Interviewer: What is the target, and where does the binder sit?

Designer: It is a Planctomycetota protein containing an RNA polymerase alpha subunit C-terminal domain. The site is largely helical, with neighboring strands and loops, and mixes charged and hydrophobic side chains. Every structure and outcome here comes from computation, with no affinity measured.

Interviewer: The target sequence is MALYRVLKSLTTGHQPGDIVSGDRFESRVLAALVKVRAISEVRPPPLSELPGWEARAEKLREIGVVTVRDFLEADDDKVRELFNYKRTSTVAKWKTEAEKWVRAGPGKSRK

The starting nanobody, numbered sequentially rather than by an antibody scheme, is QVQLVESGGGLVQPGRSLRLSCAASGYTVSEYSMAWYRQAPGKQRELVASIYLFGSTNYADSVKGRFTISRDNGKNTVYLQMNSLKPEDTAVYYCNVETKNYWGQGTQVTVSS

Folding the sequences together gives this model.
Amino acid sequence: MALYRVLKSLTTGHQPGDIVSGDRFESRVLAALVKVRAISEVRPPPLSELPGWEARAEKLREIGVVTVRDFLEADDDKVRELFNYKRTSTVAKWKTEAEKWVRAGPGKSRK
Amino acid sequence: QVQLVESGGGLVQPGRSLRLSCAASGYTVSEYSMAWYRQAPGKQRELVASIYLFGSTNYADSVKGRFTISRDNGKNTVYLQMNSLKPEDTAVYYCNVETKNYWGQGTQVTVSS
């Protein structure tokens, strides 16, 4: 599944800045929306590029987790074990933070 | 305007199953991470299950192997299938959009003989 940032209001009701799933569209429609610059593909960044994530990204690389997408797909129990946390709720909070970075887009900071 | 409406709760005997639904309007469930939480009387709200942006899932230890979170994009709905219910599962169950901090009103699940 690929995600796209909305650049121009869509008939789906999505507004500029929103994120939309590519699965919502037939491939020909998706390509046309990209061609007319109504949407742009979101490329989840490496975790090391997120402000304040250098130490987390270094440890996560040990289990093959490099990008925000890798992290959102990762098993919460394996991440919890890697960092020696007792509860998966900490990992869920980190995944929410990482998702916010995907939604904010390149060059923006999320706190 | 976003709305989350939980349904499917009820009173059931131990060992039975329920399926909770979280119907969403004003946003698309496949475009956000979603979670189920529960809160028993006198206890803190706890995370039960998550379905993340790209479809991976996670569960609290107390429900692993018994509960399954899923979503149906065609119906814009997230589900919690609860099998082998125990009295300890008695709680109000809430669905939540993590990045927006949106919550439904909750649905009561009571497991008692």

What does E31Y/Y32R do in CDR1?

Designer: It is expected to hurt badly. In the parent, the binder's E31 forms a salt bridge with target R24 and hydrogen bonds with H14 and the S21 backbone, while Y32 rests against target R103. The mutant has no reliable placement. Removing an acid and adding a base beside these arginines may be responsible.

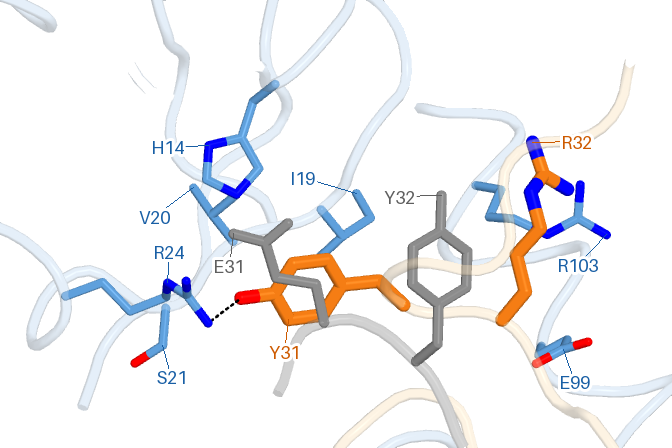
E31Y/Y32R near target H14, R24 and R103, with old side chains gray, new ones orange and target residues blue. Dashes in these pictures mark polar contacts in a single prediction; the description keeps to bonds found in a majority of the models.

Interviewer: And E31D/Y32W?

Designer: Predicted affinity is much lower, and the binding geometry is uncertain. Aspartate keeps the charge but may fall short of target R24, or tryptophan may crowd R103. The pair cannot separate these possibilities.

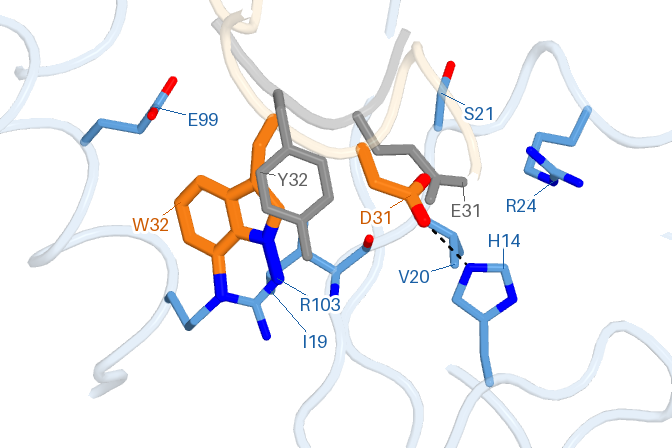
E31D/Y32W with target H14, R24 and R103.

Interviewer: What about E31Q alone?

Designer: It is computed to be unfavorable, with no trustworthy pose. Glutamine keeps glutamate's length but cannot form the salt bridge to target R24, suggesting that charge matters in this parent.

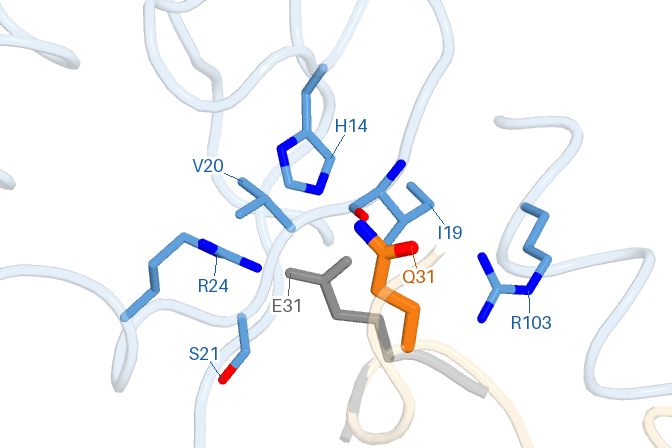
E31Q overlaid on the parent's pose, near target H14, S21 and R24.

Interviewer: How does F54W fare in CDR2?

Designer: It is predicted to boost binding and becomes the parent. Phenylalanine lies against target L3, P44, R69, L72 and E73; tryptophan keeps the first four and exchanges E73 for V42. The larger ring probably covers this mostly hydrophobic patch better. Meanwhile, binder Y52 leaves target D76 for L72, which binder L53 stops touching.

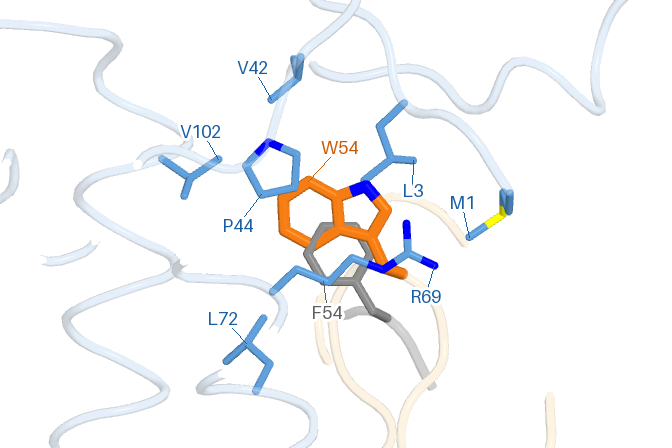
F54W among target L3, V42, P44, R69 and L72.

Interviewer: Next door, L53S?

Designer: That is predicted to diminish binding sharply. Leucine nestles against target L3 and E99, whereas the serine mutant cannot be placed with confidence. A small polar group probably leaves that space poorly filled.

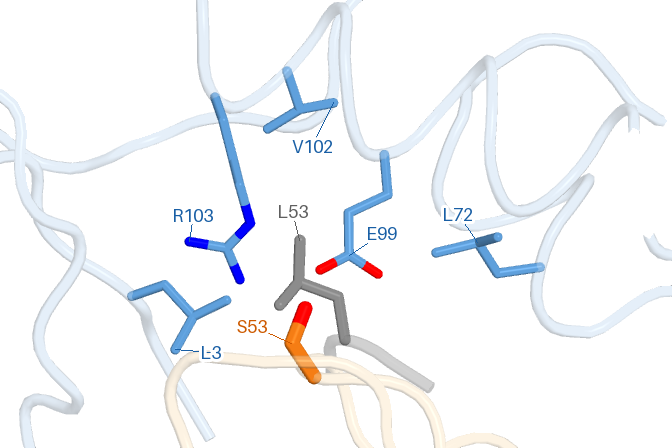
L53S overlaid on the parent's pose, near target L3 and E99.

Interviewer: What does S33K do in CDR1?

Designer: It is computed to be strongly unfavorable. Serine hydrogen bonds to target E99 through both backbone and hydroxyl. Lysine could in principle pair with that acid, but no dependable pose emerges, perhaps because it is too long.

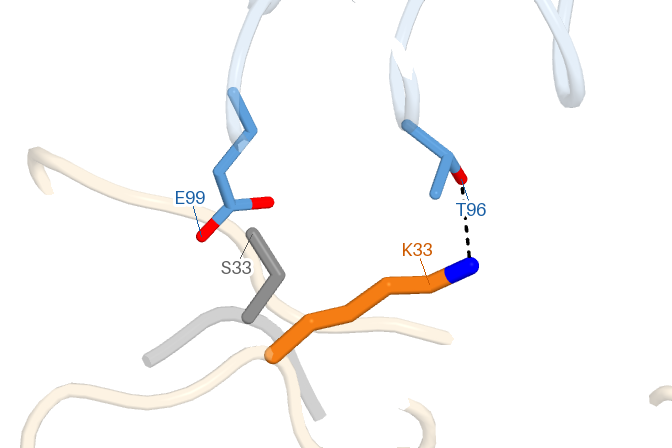
S33K beside target T96 and E99.

Interviewer: And S33A?

Designer: Predicted affinity is lower. Alanine loses both hydrogen bonds and only grazes target E99 and R103. The backbone of binder L53 bonds to E99 instead, but binder T28 and E31 lose hydrogen bonds. The hydroxyl seems to help position CDR1.

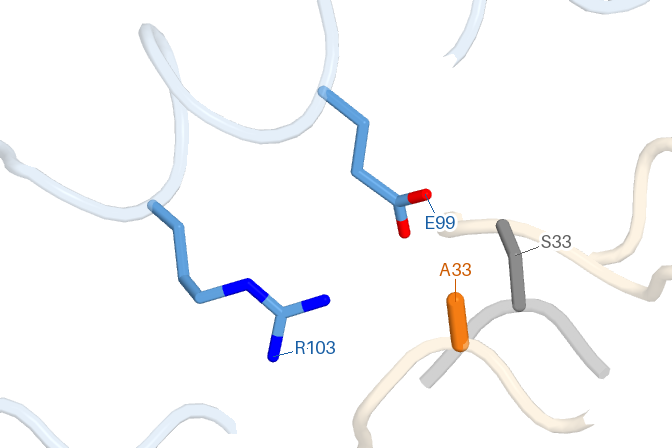
S33A beside target E99 and R103.

Interviewer: What happens with N58G in CDR2?

Designer: It is expected to help, and is carried forward. Asparagine touches and hydrogen bonds to target D76, while glycine hardly reaches it. The contacts do not explain the gain.

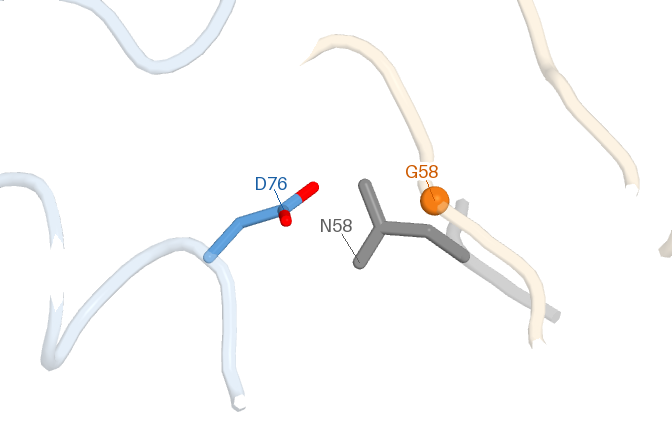
N58G beside target D76.

Interviewer: How about S56L/E98S, spanning CDR2 and CDR3?

Designer: Predicted affinity is higher, making this the parent. At 56, a hydrogen bond to target L72's backbone gives way to leucine packing against R69, L72 and E73. At 98, serine keeps the contact with target T96, adds a hydrogen bond and removes a negative charge. Either mutation could be responsible.

The pose also shifts. Binder V29 meets target H14, and S30 meets D18 and the I19 backbone, while T28 loses its hydrogen bond to R24 and E31 its bond to H14.

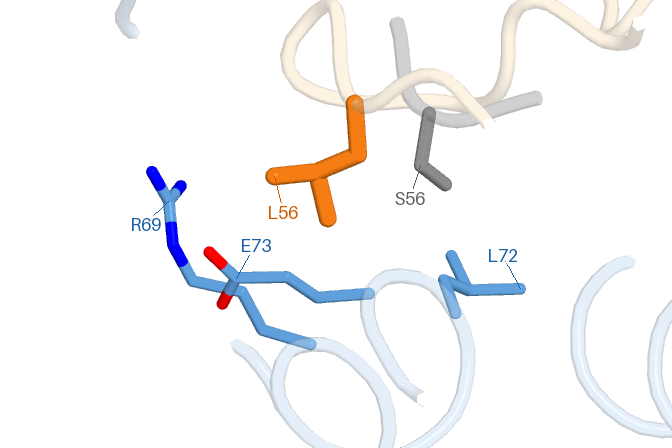
S56L against target R69, L72 and E73.

Interviewer: From there, S33R/L56M?

Designer: That is expected to hurt considerably. Methionine touches the same target residues as leucine, but arginine trades the hydrogen bonds with target E99 for one with T96. The pose moves, undoing those new V29 and S30 contacts. I suspect the arginine, given the lysine result, though this pair does not isolate it.

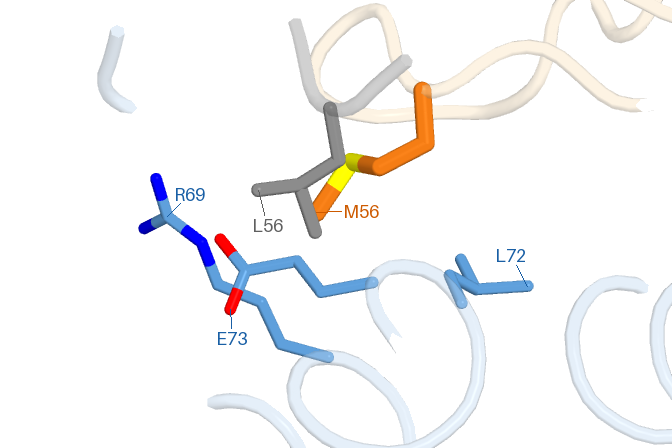
L56M against target R69, L72 and E73.

Interviewer: What about S30G/L53E?

Designer: Predicted affinity is far lower, without a credible pose. Glycine removes a serine that hydrogen bonds to target R103 and the I19 backbone. Glutamate puts a charge by hydrophobic target L3 and acidic E99. Both changes could be costly.

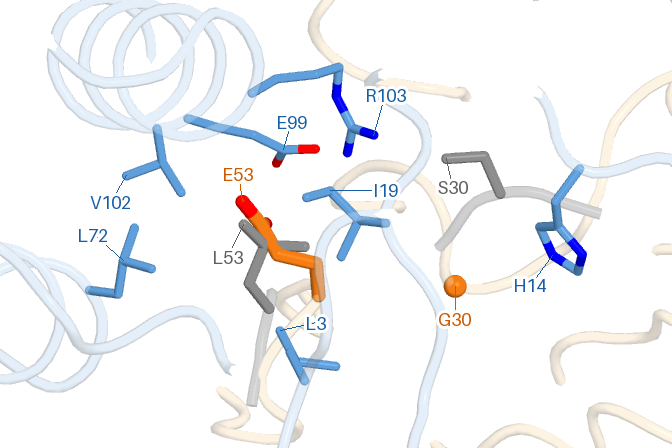
S30G/L53E overlaid on the parent's pose, near target L3, I19, E99 and R103.

Interviewer: And Y52F/L53F?

Designer: The pair is computed to be very unfavorable, leaving the placement unresolved. The tyrosine, which leans on target L72 and K95, loses its hydroxyl, and a rigid ring replaces the leucine by L3 and E99. Shape may matter as much as hydrophobicity, but neither mutation can be blamed alone.

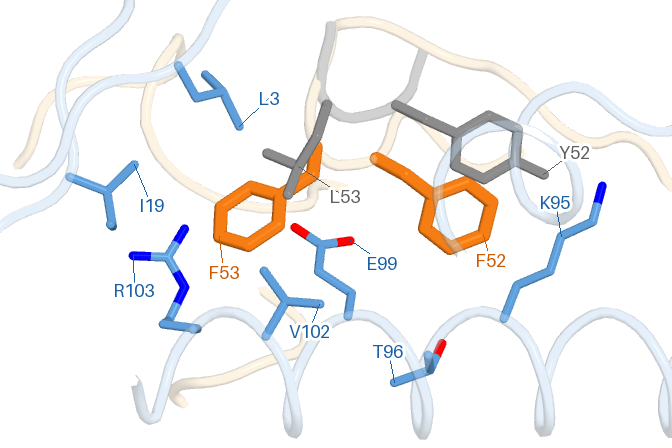
Y52F/L53F near target L3, K95 and E99.

Interviewer: What does Y52V do?

Designer: It is predicted to diminish binding greatly. Valine keeps target L72 but touches E99 in place of K95. Binder S33 loses its backbone bond to E99, Y32 leaves R103, and S98 loses its bond to T96. Tyrosine's reach may support the surrounding loops.

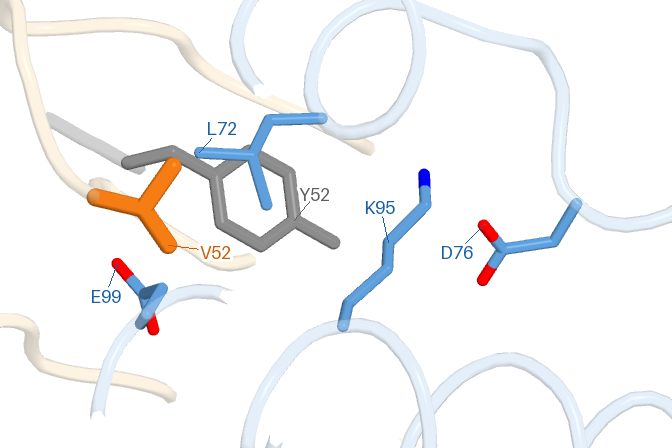
Y52V near target L72, K95 and E99.

Interviewer: How does S30D/S33T fare?

Designer: It is expected to hurt. Threonine preserves both hydrogen bonds to target E99. Aspartate leaves target D18, I19 and R103 for a bond to H14 and a salt bridge with R24, while binder V29 loses its packing on H14 and E31 its backbone bond to I19. The salt bridge may not repay that rearrangement, though threonine's extra methyl could also contribute.

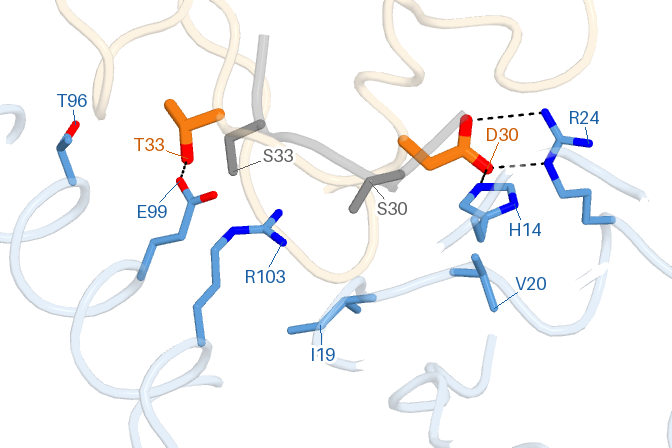
S30D/S33T near target H14, R24, E99 and R103.

Interviewer: What about S33A in the current parent?

Designer: Here predicted affinity is much lower. Both bonds from position 33 to target E99 vanish again, and alanine touches R103. Binder V29, S30 and W54 also lose packing against H14, D18 and V42, respectively, suggesting that the serine steadies a wider area.

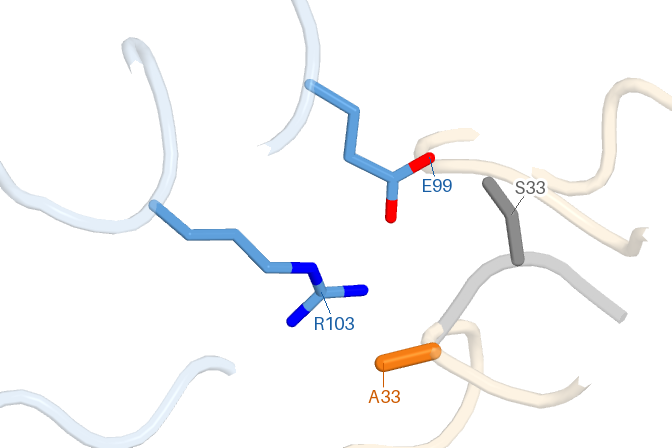
S33A near target E99 and R103.

Interviewer: And S33I?

Designer: It is computed to be highly unfavorable. Isoleucine presses against target T96 and E99 without serine's hydrogen bonds, and binder S30 loses its hold on D18 and I19. Hydrophobic bulk seems a poor substitute for a hydroxyl facing this acid.

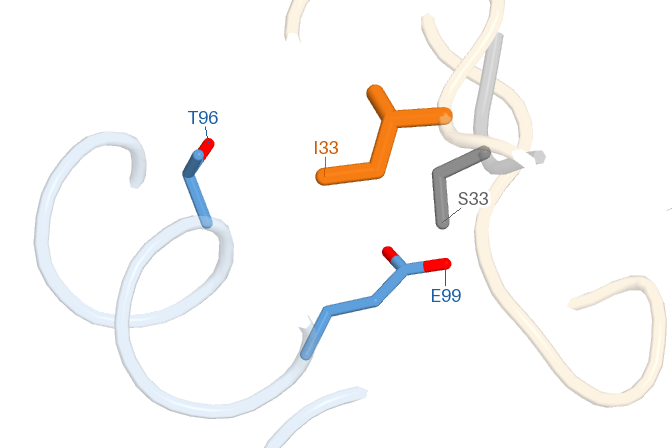
S33I against target T96 and E99.

Interviewer: What does V29Y do in CDR1?

Designer: It is predicted to diminish binding. Valine sits against target H14 and bonds to it through the backbone, whereas tyrosine scarcely reaches it. Binder S98 also loses T96. The ring may fit poorly, despite new framework contacts from K64 to target D77 and N76 to target R24.

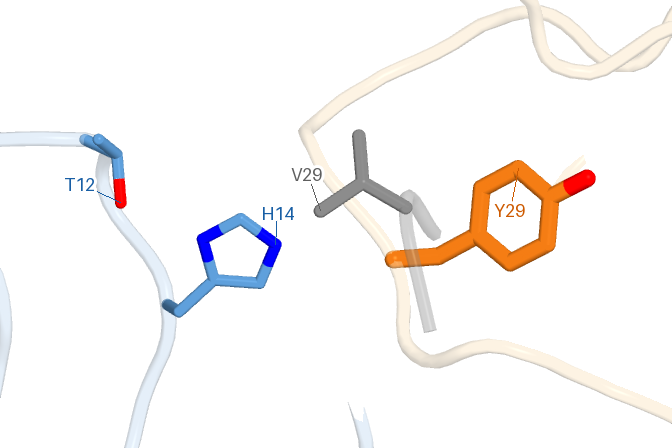
V29Y near target T12 and H14.

Interviewer: Which design is best overall?

Designer: The one carrying F54W/S56L/N58G/E98S, with a confidently modelled interface and much higher predicted affinity than the start. Its sequence is QVQLVESGGGLVQPGRSLRLSCAASGYTVSEYSMAWYRQAPGKQRELVASIYLWGLTGYADSVKGRFTISRDNGKNTVYLQMNSLKPEDTAVYYCNVSTKNYWGQGTQVTVSS

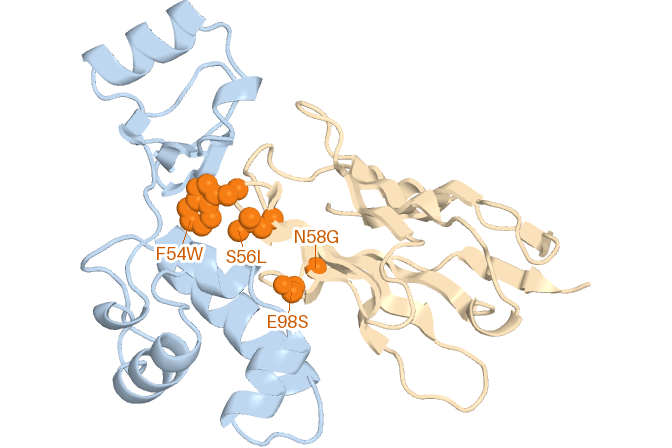
The final complex, with the target pale blue, the binder pale orange and changed side chains as orange spheres.

Interviewer: What does this target want from a binder?

Designer: The predictions favor a hydrophobic CDR2: tryptophan at 54 over target L3, V42, P44 and L72, leucine at 53 against L3, and tyrosine at 52 reaching K95. Glycine is preferred to asparagine at 58. Leucine at 56 and serine at 98 are supported as a pair.

In CDR1, they favor serine at 33 bonding to target E99, compact valine at 29 against H14, and keeping S30, E31 and Y32 by target I19 and R103, although the evidence for S30 and Y32 comes only from paired mutations.

They argue against bulk or a missing hydroxyl at 33, a small polar residue at 53, valine at 52 and tyrosine at 29. An added salt bridge does not guarantee higher predicted affinity, especially when neighboring contacts are lost.